The target was a DUF222 domain-containing protein from Actinopolymorpha alba, possibly a single domain of it.

Target sequence: MVADSVSVMDFTTGAPPTLPLRGLLDMVQDGLAQALNSPVWSRTDADTADGLEQVHQIVAMAEALRLQFIHDADTRELASQAGATSTAAWLRHKLHLHPGAIGADVKLAKALETNLQATGQALAAGRISFLHAKIIRESINL

Starting binder sequence: MSSLESREEKLKKYAKYLEIIFDAYEYIEEWSEDDDDDDNEEVIEELELAYKLLSEKLEELEE

Predicted complex (target, then binder):
Amino acid sequence: MVADSVSVMDFTTGAPPTLPLRGLLDMVQDGLAQALNSPVWSRTDADTADGLEQVHQIVAMAEALRLQFIHDADTRELASQAGATSTAAWLRHKLHLHPGAIGADVKLAKALETNLQATGQALAAGRISFLHAKIIRESINL
Amino acid sequence: MSSLESREEKLKKYAKYLEIIFDAYEYIEEWSEDDDDDDNEEVIEELELAYKLLSEKLEELEE
């Protein structure tokens, strides 16, 4: 029911309403799910070009938000509370991720909140990609 | 794993990093032409630091 996803919006002020974080994430998930169900064959060339640019920005924004969550989880020591040996170990189990660069993601998340704040802001605005942010940090920490 | 990387593997990796740093810089410059670039100055400084440190590492490897 589409109406349920917008039931928390406040239309009385004329400004965007403040939603709880879960409601914001539900709206994003629902919008992406609806876009994914949109018929590809019905899109114009302009729809495709504009959509690519917009989706690219959305991916960068989502990665920025994911990294903010990772750093917050690390700062709160949620891994220790769950009995994991590290934030990376905890994330691997919690999110069913393959081994790999999860430890690098934790380090990137911290860097974007500390010594690479401008990189973090550019990623959150969709002005650079996740790969750009990752390689900037790796290049500084050789 | 990284302790076993050969000199040639590190050179290839860091050259790829440079390519990505330049791509990020060009991408930010395109945004500057379309928007107010006050926010871009700080990310450009961080890109330049990355470039400097990466270049120094490459020079060490080529010696």

All structures and binding outcomes described here came from computation, and none was measured.

## Variant 1: E46H and A50F

Mutating the binder's second helix with E46H and A50F gave a much poorer predicted binder. E46 had hydrogen-bonded to target A118 and T119, while A50 lay against target I136 and I140. Rings may have fitted these sites badly, but no reliable complex emerged to show how.

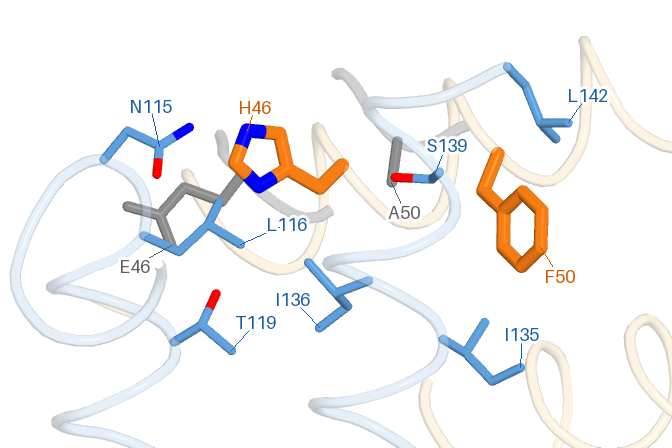
E46H and A50F near target T119 and I136, with old side chains gray, new ones orange and target residues blue. Here and below, any dashes link polar atoms that lie close in one sampled model; only those that persist from model to model count as bonds in the text.

## Variant 2: Y27P, E42Q and L54R

With Y27P, E42Q and L54R, the design was a far poorer predicted binder, and its placement was uncertain. Y27 had rested on target R127, I128 and H132, L54 had met target S139, and E42 was peripheral. Proline, lacking a backbone amide hydrogen, plausibly disrupted the first helix.

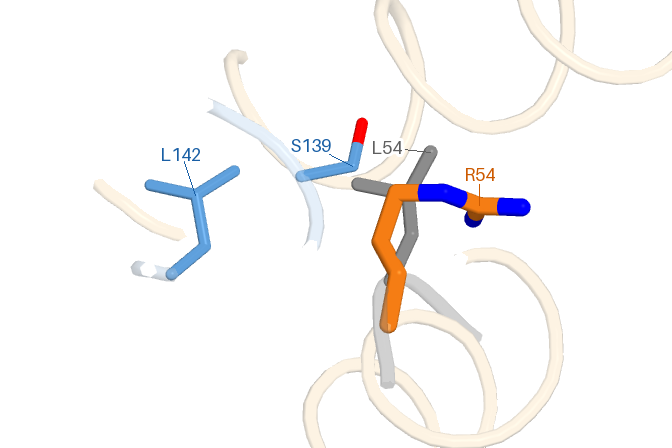
L54R beside target S139 and L142.

## Variant 3: Y17H, L49I and L54I

Y17H, L49I and L54I produced a poorer predicted binder. H17 still touched target I135 and E138, but its hydrogen bond moved from E138 to S139. Both isoleucines kept the leucines' partners, target I140 and S139. Binder I21 and A50 lost hydrophobic contacts, suggesting a looser fit.

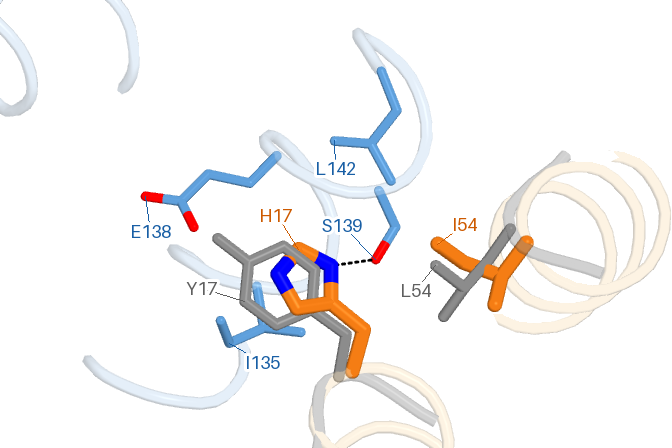
Y17H and L54I near target I135, E138 and S139.

## Variant 4: E42R and A50F

The pair E42R and A50F made a much poorer predicted binder. R42 gained a hydrogen bond to target Q117, and F50 added target L116 to alanine's contacts. However, binder I20, I21 and Y27 lost packing against target L131, I135 and R127, respectively. The bulky ring may have wedged the binder out of position.

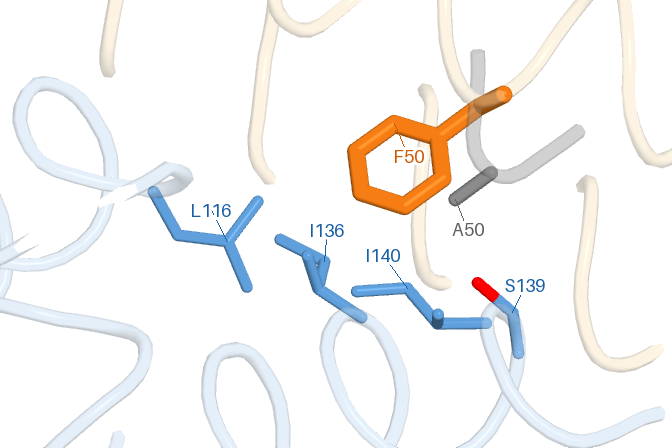
A50F among target L116, I136 and I140.

## Variant 5: I20P, E46S and L53F

A far poorer predicted binder, with no dependable pose, resulted from I20P, E46S and L53F. I20 had nestled against target L131, H132 and I135, and L53 against target I140. Proline probably distorted the helix, and serine may have been too short for E46's hydrogen bonds.

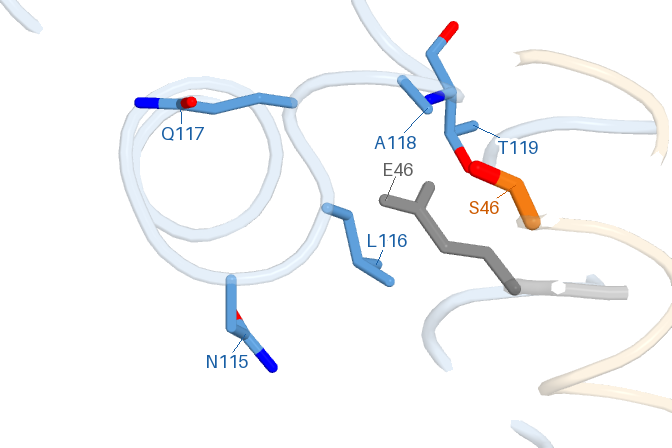
E46S beside target N115 to T119.

## Variant 6: Y17S and L54T

Combining Y17S with L54T yielded a poorer predicted binder. S17 only grazed the target, giving up tyrosine's packing on I135 and hydrogen bond to E138. T54 hydrogen-bonded to target S139 and touched L142, but this apparently did not offset the missing ring and the contacts lost by binder I21 and Y27.

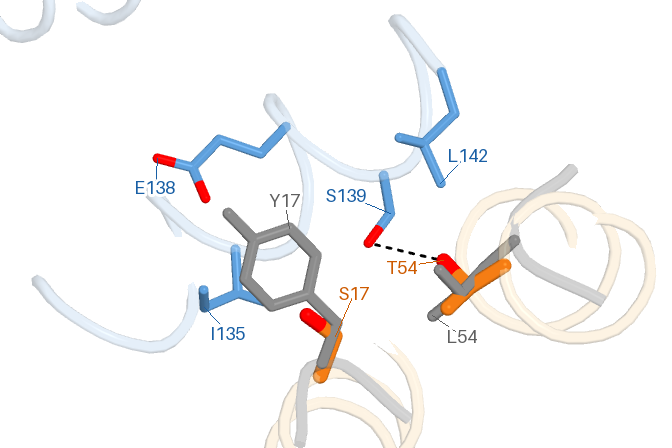
Y17S and L54T near target I135, E138 and S139.

## Variant 7: I21Y, E46R and L53I

The variant carrying I21Y, E46R and L53I was a much poorer predicted binder and could not be placed with confidence. Tyrosine may have crowded I21's site on target I135 and I136, while arginine could not replace E46 as a hydrogen-bond acceptor.

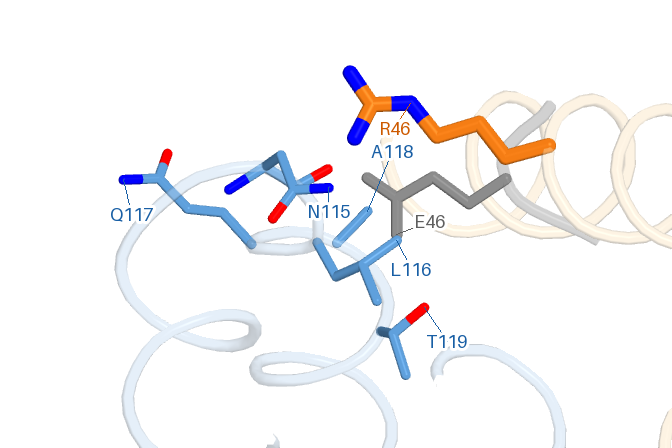
E46R near target N115 to T119, with the variant superimposed on the earlier design's pose.

## Variant 8: Y27S and D35L

Y27S and D35L gave a better predicted binder, which became the running best. Tyrosine's packing on target R127, I128 and H132 gave way to a hydrogen bond from serine to the R127 backbone. A small polar residue may suit this target loop. Position 35, in a binder loop, had no persistent target contact before or after, though an indirect contribution remained possible.

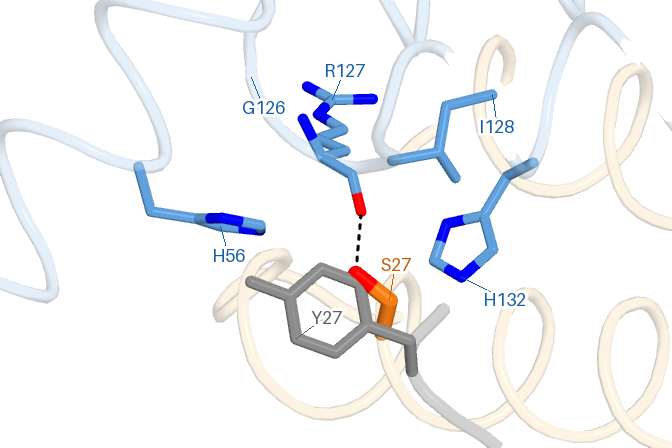
Y27S near target R127, I128 and H132.

## Variant 9: Y17A and E46Q

Adding Y17A and E46Q made a poorer predicted binder than the running best. Alanine lost the hydrogen bond to target E138 and scarcely reached I135. Q46 retained target L116 and T119 but gave up A118. Since glutamine preserved much of its site, the missing tyrosine seemed the likelier cause.

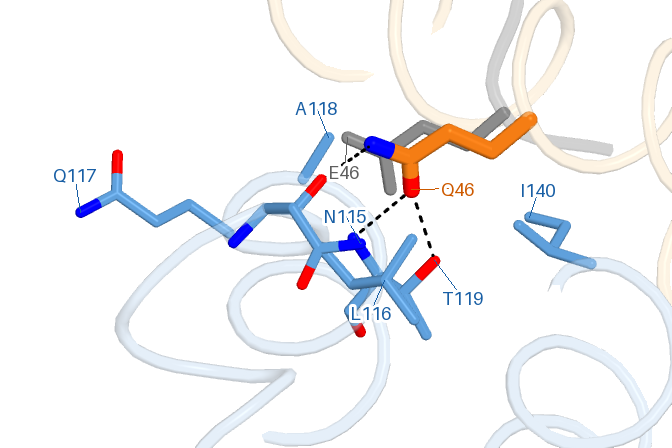
E46Q beside target L116, A118 and T119.

## Variant 10: D39V and A50G

D39V with A50G was also a poorer predicted binder. Valine packed against target Q121, which aspartate had only brushed, but neighbouring binder N40 lost its hydrogen bond to target R127. Glycine gave up most of alanine's contact with target I140. Either loss could have contributed.

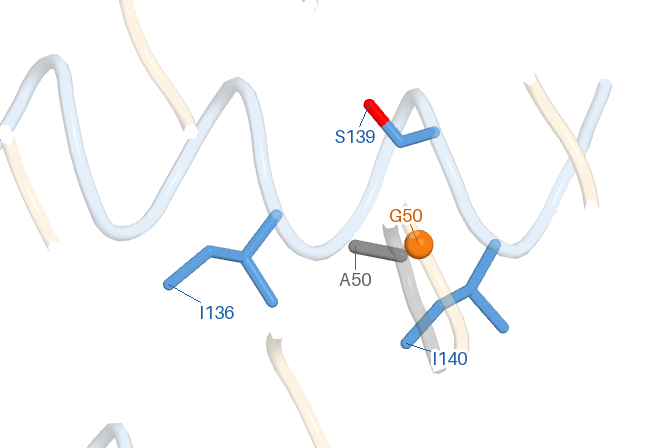
A50G facing target I136, S139 and I140.

## Variant 11: S27M, N40S and E46N

Together, S27M, N40S and E46N produced a far poorer predicted binder. M27 touched target H132, but both it and S40 lacked their predecessors' hydrogen bonds to target R127. N46 still bonded to the side chain of target T119 but no longer to the backbone there. Polar anchoring thus appeared weakened at both sites.

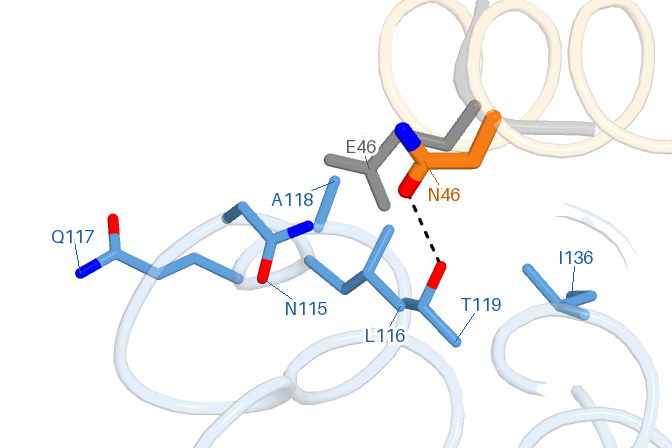
E46N beside target L116, A118 and T119.

## Variant 12: W31R, E46Q and L53K

A better predicted binder came from W31R, E46Q and L53K, and all three were carried forward. Tryptophan had lain against target E53, H56, Q57 and R127; arginine kept the R127 contact and formed a salt bridge with E53. Q46, whose amide can both donate and accept hydrogen bonds, held target L116 and T119 and exchanged the A118 backbone for that of N115. Binder K53 packed on target I140 as leucine had, presumably through its aliphatic stem. No mutation could be credited individually.

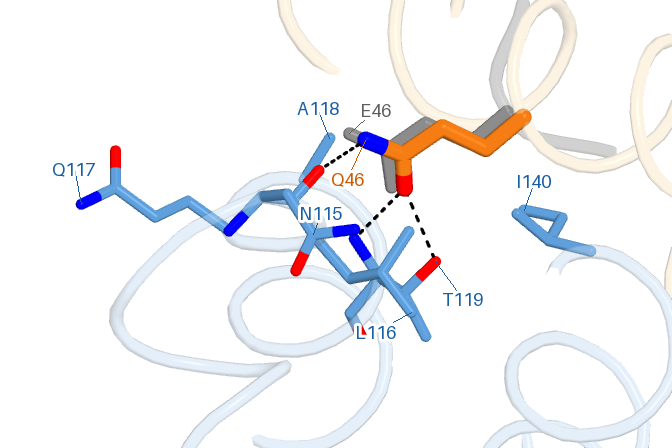
E46Q near target N115, L116 and T119.

## Variant 13: Y14P and A50E

Introducing Y14P and A50E left a much poorer predicted binder with no trustworthy pose. Y14 had covered target L142, and A50 had sat lightly against target I136, S139 and I140. Proline may have broken the helix, and glutamate would have placed a charge beside hydrophobic side chains.

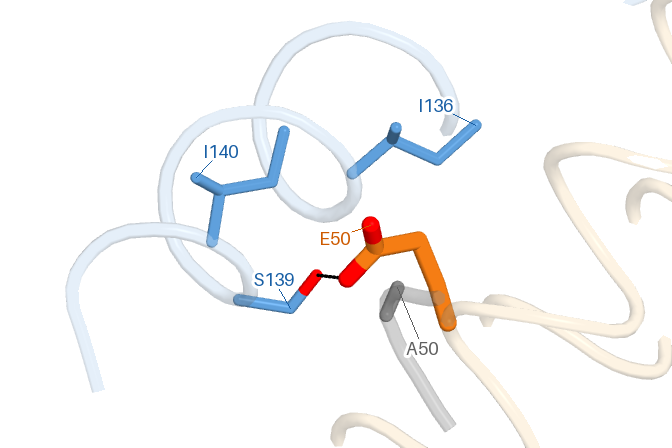
A50E facing target I136, S139 and I140.

## Variant 14: L4K, I21L and D39V

L4K, I21L and D39V gave a predicted binder comparable to the running best. Position 4 had no lasting target contact, and L21 preserved packing on target I135 and I136. V39 settled against target A118 and Q121, perhaps offsetting the loss of binder N40's hydrogen bond to target R127. The mutations were not kept.

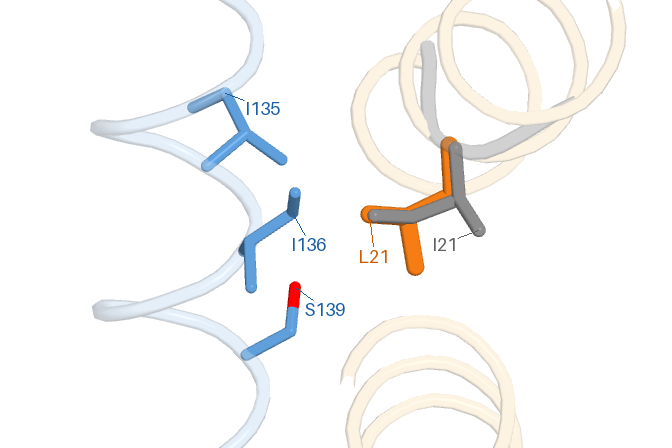
I21L against target I135 and I136.

## Variant 15: D39V and A50G

On the current running best, D39V and A50G made neither a better nor a poorer predicted binder, and were not retained. V39 packed on target A118 and Q121, while target R127 lost binder N40 but gained a salt bridge from binder D34. That compensation, and A50's already slight contacts, might explain why the pair cost less than in variant 10.

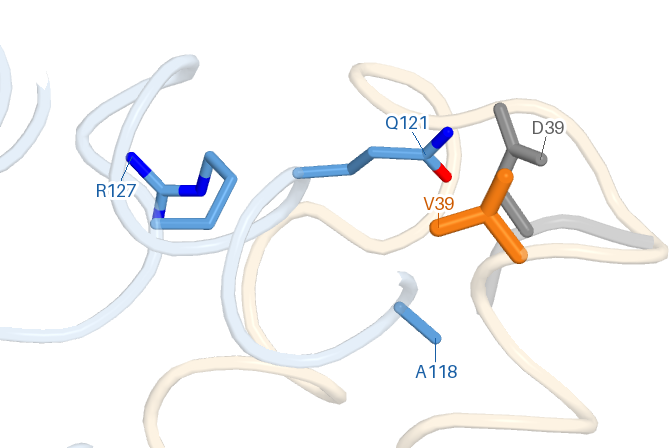
D39V near target A118, Q121 and R127.

## Variant 16: I21L and D39V

I21L and D39V yielded a roughly equivalent predicted binder, leaving the running best unchanged. L21 again held target I135 and I136, and V39 met target A118 and Q121. Binder D34 paired with target R127, while binder D23, R31 and N40 lost their polar bonds to target H132, E53 and R127. The contacts did not explain why these losses cost so little.

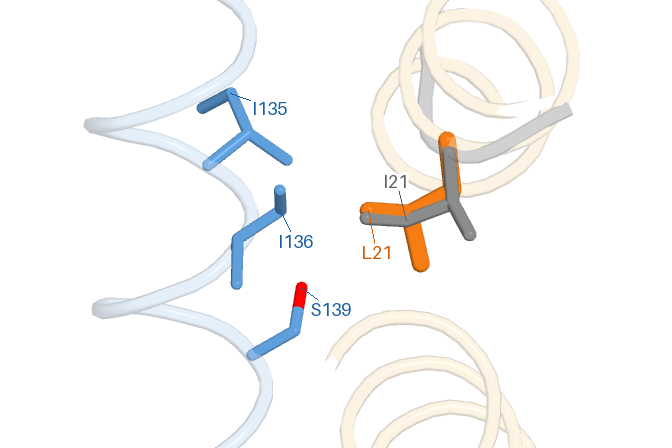
I21L beside target I135, I136 and S139.

## What the predictions favored

The best design was variant 12, a better predicted binder than the start, with a confidently modelled interface. It carried Y27S, W31R, D35L, E46Q and L53K.

Final binder sequence: MSSLESREEKLKKYAKYLEIIFDAYESIEERSEDLDDDDNEEVIEQLELAYKKLSEKLEELEE

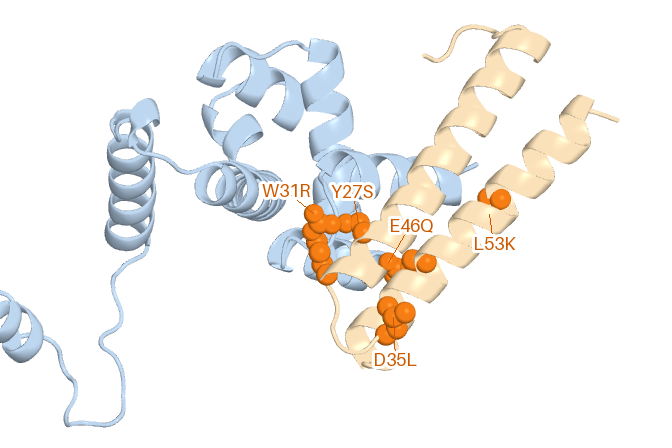
The final complex, with the target pale blue, the binder pale orange and side chains differing from the start as orange spheres.

The predictions favored hydrophobic packing along target L131 to L142, supplied by binder Y14, I20, I21, L47, L49 and L54. Leucine was tolerated at position 21, and lysine at 53. Tyrosine appeared preferable at 17, where it reached both target I135 and E138; every variant replacing it fared worse.

Around this core, the favored design used a small polar residue at 27 for the target R127 backbone and arginine at 31 for target E53. N40 also bonded to R127, although that bond seemed replaceable. Position 46 appeared to need the length and hydrogen bonding of glutamate or glutamine to engage target T119 and the nearby backbone.

The predictions disfavored variants with proline in the first helix, bulk or negative charge at 50, or shorter or basic residues at 46. Because mutations always came in combination, these preferences remained inferences.